Client: The target is acyl carrier protein from Thiohalocapsa.

Target sequence: MDQEVCVLDSERVRDEVVAALRAVAPEVDVDALDPEVNFRDQLELDSVDYLNFVLGVERAFGVQVPALDFPRLSCLRGCLEYLGGS

Starting minibinder: SNKVEELIEFLEELVKKSKIKGDEFVLSIIDSLKERPKDREALERIIDALKEKASKASSPKERKLYLFIALLIKRYLEEQ

Predicted complex (target, then binder):
């Protein structure tokens, strides 16, 4: 495999995060999302929907997110860095 | 530490944006975490108080929020 595998892995992480987000916000326009802005500041998500989003991410990646890391998952960039860089 | 302060701010915002009727109770609990973040016994009492409040919650939204905050505090304790 070559360097495109690393790019595809990042795209797969993004795809899984977007899928988890759409499970709680089916009408989201991901291309209009600001990746550095809190999801709840730019989407119609209540706090329970957001927590279900994080639990969905845990299921998709087979991880348990530490409490101290939950704030990292507040925006798209944070999710990608946390899940892709860890 | 910086991460603990971020968790506290995250929890405060989570509760305030939920607009539940019991937000003053939960915010006072989060203030206790802020004051004594390494006091295991105090944090275990907070978890128990949240679970008790959840069992008496008037709405499913309140119940789920209390249980989620209790879960986060429990995970925090397991990480210490």
């Amino acid at each position: 495999m070559d360097q495109e595998v690393c790019v595809l892995d990042s795209e797969r992480v993004r795809d899984e995060v977007v899928a988890a987000l759409r499970a709680v916000a089916p009408e989201v326009d991901v291309d209009a999302l600001d990746p550095e802005v809190n999801f709840r500041d730019q989407l119609e998500l209540d706090s329970v929907d957001y927590l279900n989003f994080v639990l969905g991410v845990e299921r998709a990646f087979g991880v348990q997110v530490p409490a101290l890391d939950f704030p990292r998952l507040s925006c798209l960039r944070g999710c990608l860095e946390y899940l892709g860089g860890s | 530490s910086n991460k603990v302060e971020e968790l506290i701010e995250f929890l405060e915002e989570l509760v305030k944006k939920s607009k539940i009727k019991g937000d003053e109770f939960v915010l006072s609990i989060i203030d206790s975490l802020k004051e004594r973040p390494k006091d295991r016994e105090a944090l275990e009492r907070i978890i128990d108080a949240l679970k008790e409040k959840a069992s008496k919650a008037s709405s499913p939204k309140e119940r789920k929020l209390y249980l989620f905050i209790a879960l986060l505090i429990k995970r925090y304790l397991e990480e210490q």

Consultant: Every structure and binding effect we discuss is a computational prediction, not a measurement.

Client: If we change the binder's arginine 75 to glutamine, should we expect an improvement?

Consultant: No, expect a large decline. On binder helix 4, Arg75 forms a salt bridge with target Glu58, rests against Gln64 and hydrogen-bonds to the Val65 backbone. The mutant has no reliable bound model, but shorter, neutral glutamine probably cannot supply the same reach and charge.

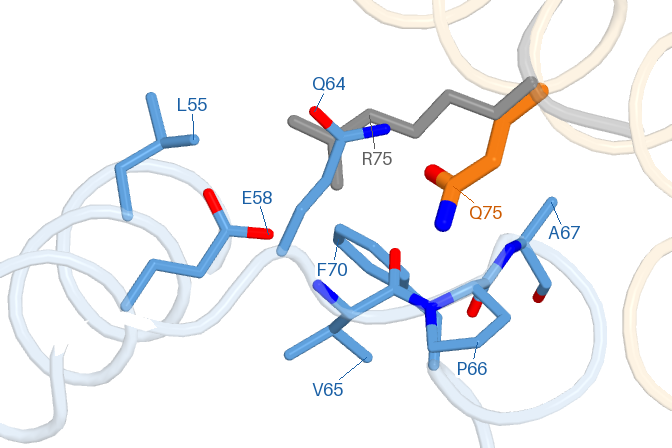
Arginine 75 to glutamine, overlaid on the baseline pose, with the old side chain gray, the new one orange and target residues including Glu58, Gln64 and Val65 blue. In every panel, a dashed line is a polar contact in that particular model; the text counts only contacts that most of the models share.

Client: How would you categorise glutamate 79 to phenylalanine?

Consultant: Strongly affinity-reducing, by prediction. Binder Glu79, at the end of helix 4, touches target Pro66 and Ala67 and hydrogen-bonds to the Ala67 backbone. A phenyl ring cannot make that bond, which may be why no dependable pose emerges.

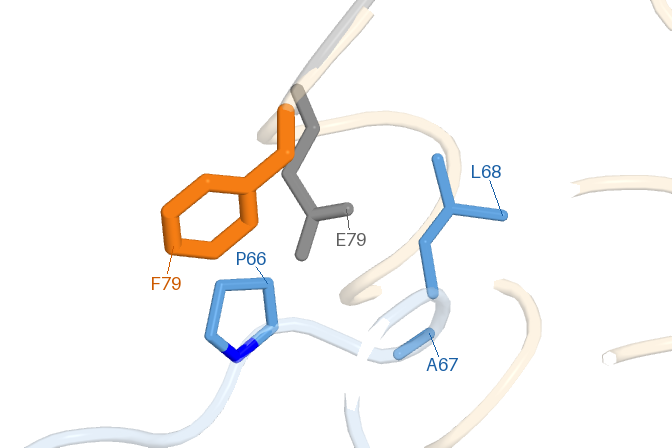
Glutamate 79 to phenylalanine, beside target Pro66, Ala67 and Leu68.

Client: Rate this combination: lysine 3 to leucine, glutamate 6 to aspartate, phenylalanine 10 to tryptophan and leucine 14 to alanine.

Consultant: Most likely very negative. On binder helix 1, Lys3 and Glu6 pair with target Asp69 and Arg72, Phe10 nestles against target Tyr50, Phe70 and Pro71, and Leu14 meets target Ser47 and Leu51. The mutant cannot be placed with confidence, and no single edit can be blamed.

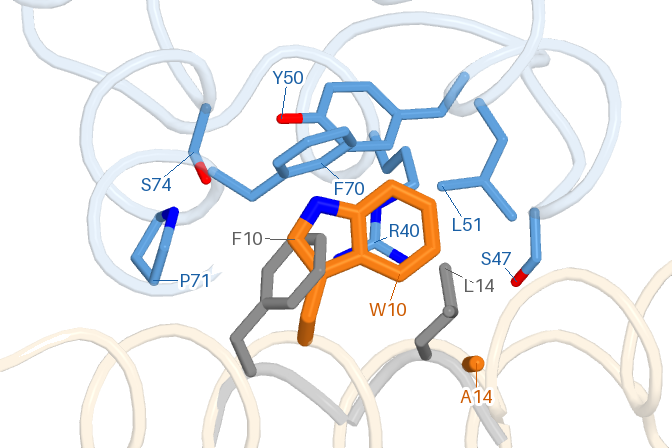
Phenylalanine 10 to tryptophan and leucine 14 to alanine, overlaid on the baseline pose near target Tyr50, Leu51 and Phe70.

Client: Should we expect a gain from valine 4 to alanine, glutamate 13 to glutamine, leucine 14 to phenylalanine and arginine 75 to proline?

Consultant: No, expect a steep decline, with no trustworthy pose. Neutralising binder Glu13 might ease repulsion from target Asp41, but proline removes the arginine's bonding groups and may distort helix 4.

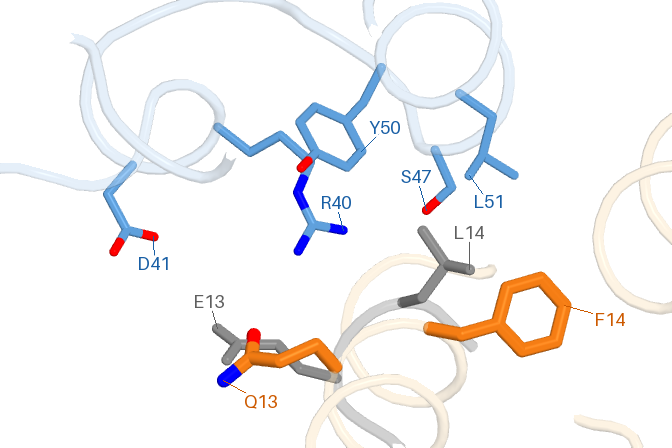
Leucine 14 to phenylalanine and glutamate 13 to glutamine, overlaid on the baseline pose near target Asp41, Ser47 and Leu51.

Client: Categorise glutamate 13 to lysine, lysine 64 to glutamate, arginine 75 to lysine and tyrosine 76 to phenylalanine.

Consultant: Predicted to be strongly affinity-reducing. Besides Arg75, this alters binder Lys64 and Tyr76, which lie against target Val48 and Leu68 respectively. The mutant's placement is too uncertain for contacts to explain the result.

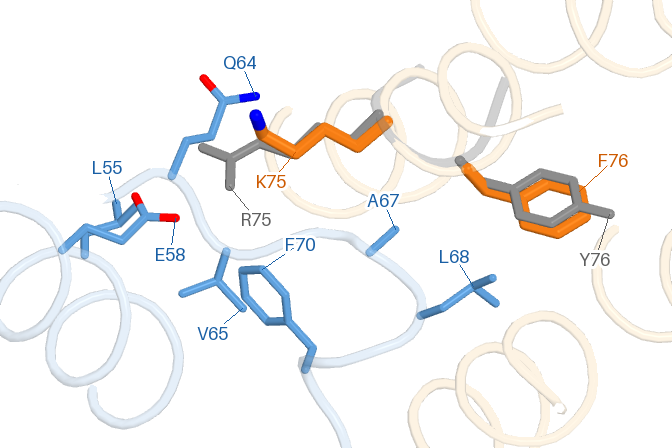
Arginine 75 to lysine and tyrosine 76 to phenylalanine, overlaid on the baseline pose near target Glu58, Val65 and Leu68.

Client: How do you rate leucine 7 to phenylalanine?

Consultant: Positive, most likely, and it becomes the baseline. Both side chains reach from helix 1 to target Ala67 and Leu68, but the larger ring may cover that nonpolar patch better. Elsewhere, binder Phe68 gains contact with target Asn52, while binder Leu72 loses target Ala67.

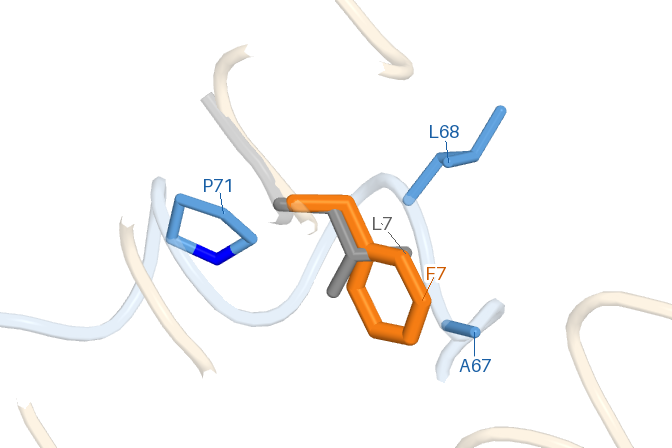
Leucine 7 to phenylalanine, beside target Ala67, Leu68 and Pro71.

Client: Would glutamate 79 to tryptophan improve on that?

Consultant: No, expect a decline. Tryptophan leans on target Leu68, giving up Pro66, Ala67 and the backbone hydrogen bond. The new hydrophobic contact apparently does not repay the loss.

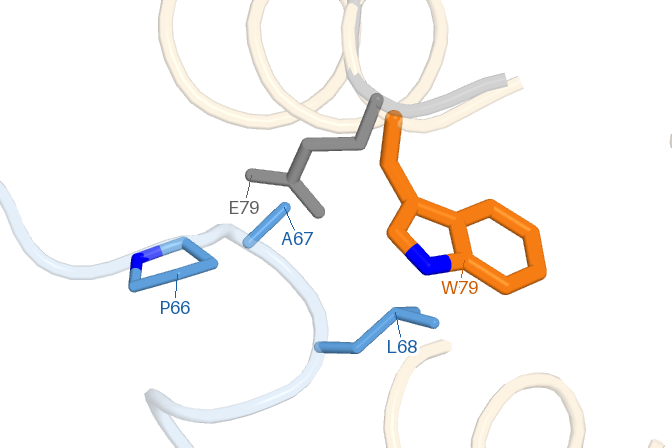
Glutamate 79 to tryptophan, beside target Pro66, Ala67 and Leu68.

Client: Which category fits arginine 75 to lysine alone?

Consultant: Affinity-reducing, as modelled. Lysine keeps the bond to the target's Val65 backbone and settles against Pro66, Ala67 and Phe70, but loses Glu58 and Gln64. Positive charge alone seems insufficient; arginine's broad, branched tip can engage more partners at once.

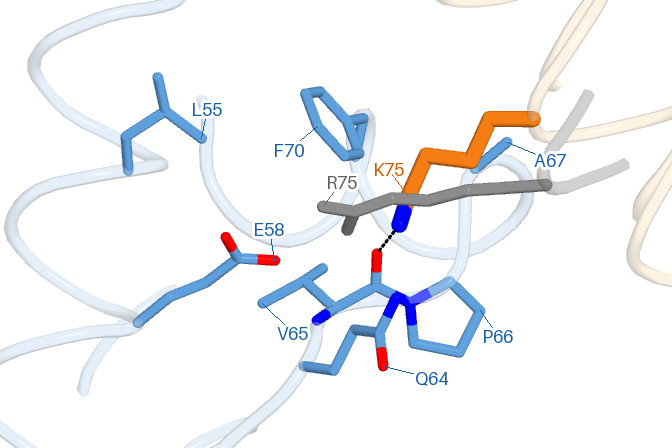
Arginine 75 to lysine, among target Glu58, Gln64, Val65 and Phe70.

Client: Rate tyrosine 76 to tryptophan.

Consultant: Very negative, the prediction says. Either ring touches target Leu68, but binder Glu79 stops packing against target Ala67, binder Phe68 trades target Asn52 and Leu55 for Phe70, and binder Glu13 nears the like-charged target Asp41. The bulkier ring may shift how the binder sits.

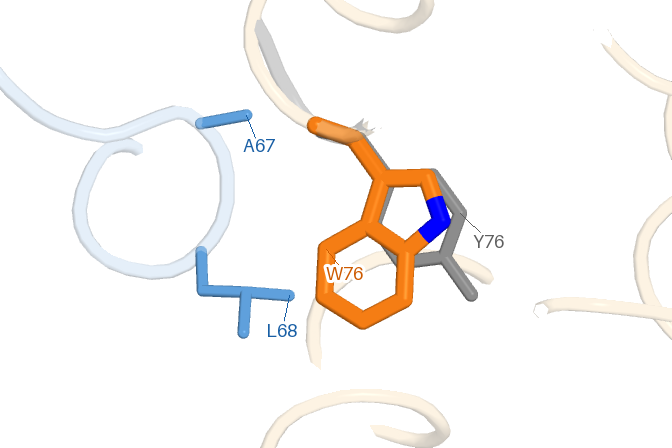
Tyrosine 76 to tryptophan, beside target Ala67 and Leu68.

Client: Should phenylalanine 7 to leucine, serine 28 to threonine, proline 37 to phenylalanine and serine 59 to arginine help?

Consultant: No, expect a large decline. Binder Leu7 still meets target Ala67 and Leu68, but binder Phe68 loses target Asn52 and Leu55. Undoing the earlier gain plausibly contributes. The other edits, in helix 2 and the loops, make no lasting target contact, though they could affect the fold.

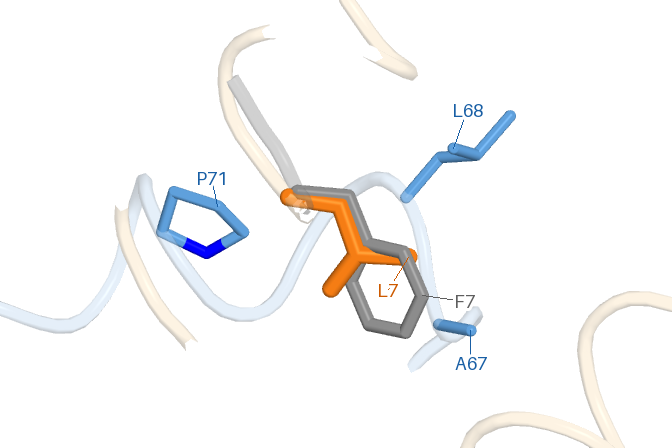
Phenylalanine 7 to leucine, beside target Ala67, Leu68 and Pro71.

Client: Categorise glutamate 13 to tyrosine, leucine 65 to isoleucine, phenylalanine 68 to tyrosine and glutamate 79 to isoleucine.

Consultant: Computed as strongly affinity-reducing. Binder Tyr13 settles on target Arg40, Ile65 on target Ser47 and Val48, and Tyr68 hydrogen-bonds to target Asn52. However, binder Ile79 cannot bond to the target's Ala67 backbone, and binder Lys3 and Lys17 lose their salt bridges to target Asp69 and Asp41. Those polar losses may outweigh the gains.

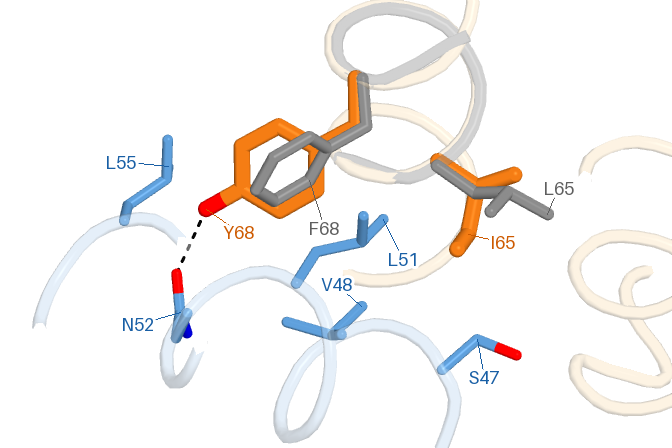
Phenylalanine 68 to tyrosine and leucine 65 to isoleucine, near target Val48, Leu51 and Asn52.

Client: What is your rating for arginine 75 to valine?

Consultant: Very negative, most likely. Valine reaches only target Ala67. Short and nonpolar, it replaces none of arginine's links to target Glu58, Gln64 and Val65.

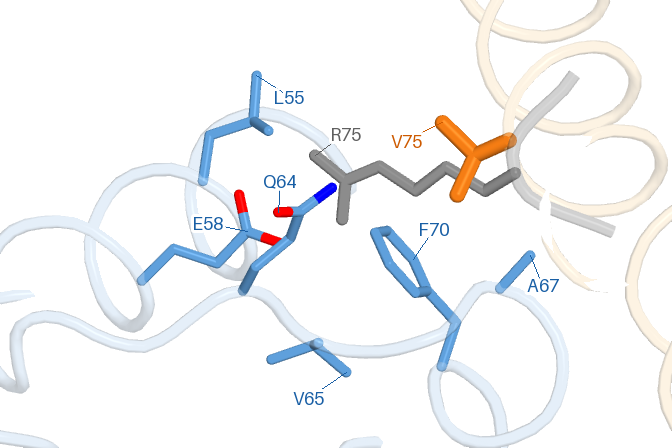
Arginine 75 to valine, with target Glu58, Gln64, Val65 and Ala67.

Client: If we introduce lysine 3 to glutamate, phenylalanine 10 to tryptophan, phenylalanine 68 to leucine and glutamine 80 to isoleucine, should the binder improve?

Consultant: Yes, improvement is expected, and all four edits enter the baseline. Binder Trp10 keeps target Tyr50, Phe70 and Pro71 and adds a hydrogen bond to Ser74, which suits tryptophan's ring NH. Binder Leu68 keeps target Leu51 and exchanges Asn52 and Leu55 for Val48. Binder Ile20 also gains target Asp46 and Val48, and binder Leu14 gains packing against target Arg40.

Yet binder Glu3 now faces target Asp69 with a like charge instead of a salt bridge, and binder Ile80 has no steady partner. The set gets the credit, and some members may not help.

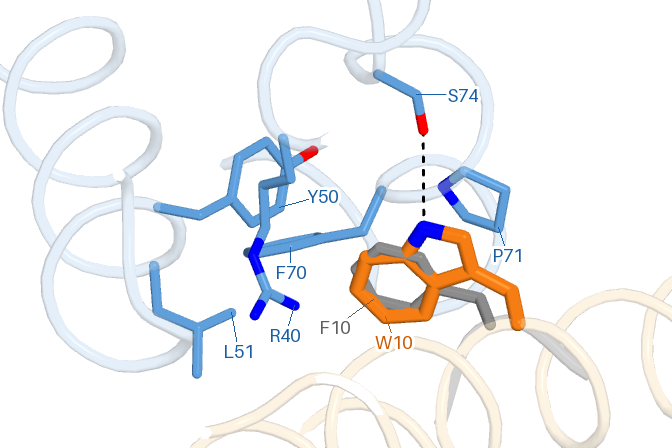
Phenylalanine 10 to tryptophan, among target Tyr50, Phe70, Pro71 and Ser74.

Client: Categorise leucine 14 to glutamine, lysine 61 to methionine, arginine 75 to lysine and tyrosine 76 to phenylalanine.

Consultant: Affinity-reducing, by prediction. Binder Met61, on helix 4, forfeits salt bridges to target Asp46 and Asp49. Binder Lys75 keeps target Glu58 this time but loses Gln64. Binder Gln14 still touches target Tyr50 and Leu51, and Phe76 still meets target Leu68. The lost charge pairing is a plausible cause, though not isolated.

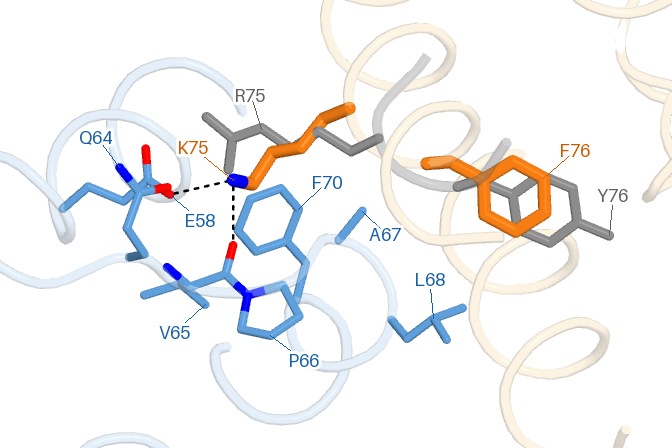
Arginine 75 to lysine and tyrosine 76 to phenylalanine, near target Glu58, Val65 and Leu68.

Client: Rate valine 4 to alanine, phenylalanine 7 to glutamate, lysine 17 to phenylalanine and leucine 72 to methionine.

Consultant: Most likely very negative, with no convincing bound arrangement. Binder Glu7 would bring a charge to the target's nonpolar Ala67 and Leu68, and binder Phe17 cannot form a salt bridge with target Asp41. Either could hurt, as could altering binder Leu72 against target Ala67 and Phe70.

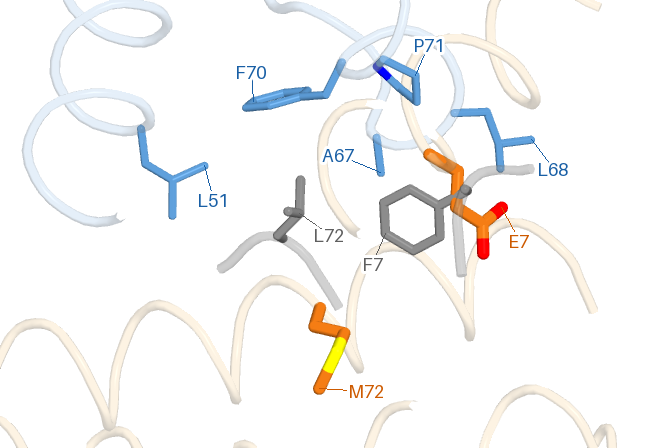
Phenylalanine 7 to glutamate and leucine 72 to methionine, overlaid on the baseline pose near target Ala67, Leu68 and Phe70.

Client: Would you expect a gain from tryptophan 10 to phenylalanine, serine 18 to arginine, lysine 64 to asparagine and glutamate 79 to isoleucine?

Consultant: No, expect a large decline. Binder Phe10 loses the hydrogen bond to target Ser74, and Ile79 loses those to the target backbone at Ala67 and Leu68. Binder Asn64 keeps target Val48. Arg18, in a binder loop, adds a salt bridge to target Glu44 and bonds to the backbone of Arg40, Leu43 and Leu45, apparently without compensating.

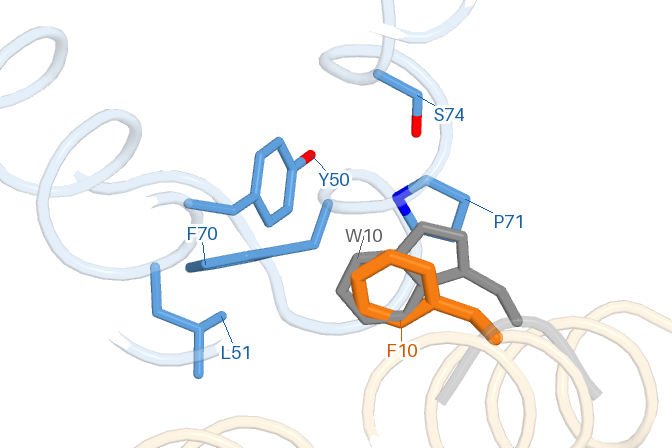
Tryptophan 10 to phenylalanine, among target Tyr50, Phe70, Pro71 and Ser74.

Client: How would you categorise arginine 75 to valine on this baseline?

Consultant: Strongly affinity-reducing in the prediction. Valine again exchanges target Glu58, Gln64 and Val65 for Ala67 alone. Farther off, binder Ile20 and Lys61 lose target Val48, suggesting that the effect spreads along the interface.

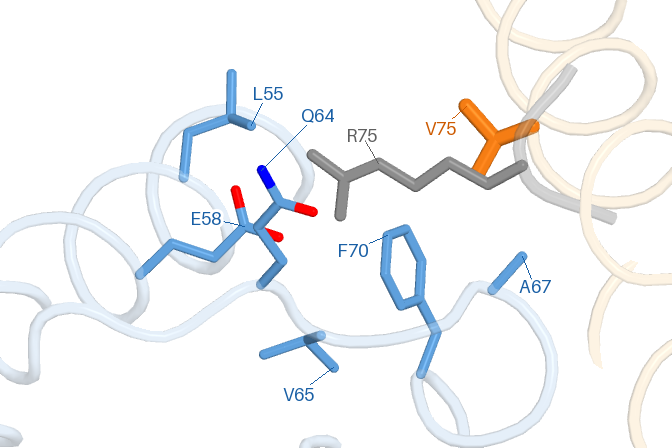
Arginine 75 to valine, with target Glu58, Gln64, Val65 and Ala67.

Client: Rate leucine 14 to methionine, lysine 19 to glycine, isoleucine 20 to valine and leucine 68 to phenylalanine.

Consultant: Negative, most likely. In the binder's loop, the shorter Val20 loses target Asp46 and Val48, while Gly19 has no steady contact but may add flexibility. Binder Met14 loses target Arg40, and binder Lys61 its bridge to target Asp49. Binder Phe68 regains target Asn52 and Leu55, which seems insufficient.

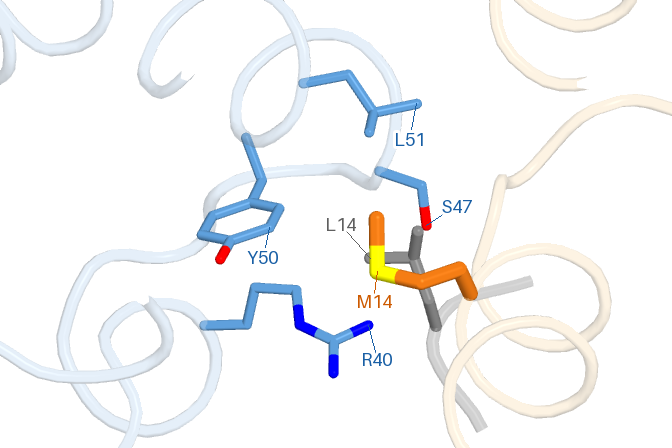
Leucine 14 to methionine, near target Arg40, Ser47, Tyr50 and Leu51.

Client: Should leucine 14 to methionine alone improve the binder?

Consultant: No, expect no meaningful change, so the baseline keeps leucine. Methionine retains the backbone hydrogen bonds with target Arg40 and Ser47 and still lies against Ser47 and Leu51, though no longer against Arg40 or Tyr50. New contacts from binder Lys17 and Ser18 to target Arg40 may compensate. The previous mutant's decline therefore probably involves its other edits.

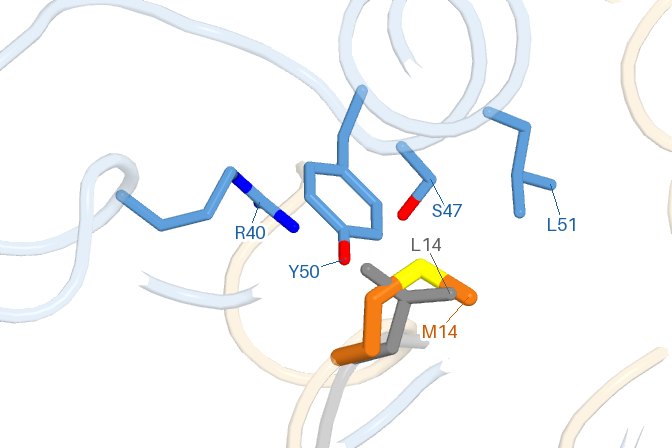
Leucine 14 to methionine, beside target Arg40, Ser47, Tyr50 and Leu51.

Client: Which design comes out best overall?

Consultant: The one combining leucine 7 to phenylalanine with lysine 3 to glutamate, phenylalanine 10 to tryptophan, phenylalanine 68 to leucine and glutamine 80 to isoleucine. It is predicted to be far better than the start, with a confidently modelled interface.

Final sequence: SNEVEEFIEWLEELVKKSKIKGDEFVLSIIDSLKERPKDREALERIIDALKEKASKASSPKERKLYLLIALLIKRYLEEI

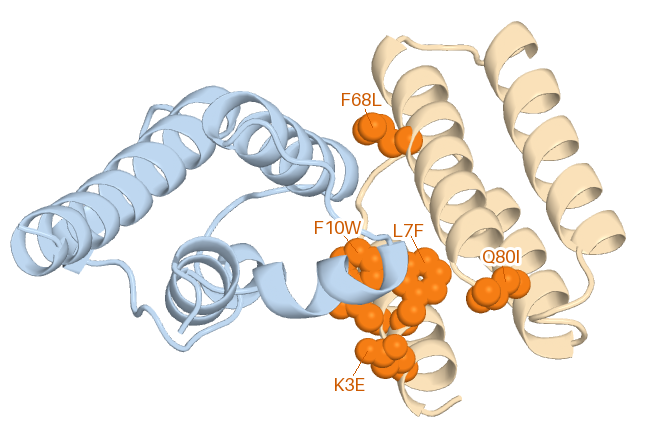
The whole final complex, with the target pale blue, the binder pale orange and side chains that differ from the start as orange spheres.

Client: What does this target want from a binder?

Consultant: The predictions favor hydrophobic packing from helices 1 and 4, flanked by specific polar anchors. Single edits give the clearest support for binder Arg75 against target Glu58, Gln64 and Val65, binder Glu79 at the target's Ala67 backbone, and binder Phe7 over target Ala67 and Leu68. At binder position 14, leucine or methionine suits target Ser47 and Leu51.

Combined edits more tentatively favor binder Trp10 by target Tyr50, Phe70 and Ser74, binder Ile20 and Leu68 around target Val48, and lysines at binder positions 17 and 61 facing target Asp41, Asp46 and Asp49.

The predictions disfavor replacing binder Arg75, even with lysine, putting a hydrophobic residue at position 79, or enlarging Tyr76 to tryptophan. In these mutants, extra contacts elsewhere never make up for losing Arg75 or Glu79.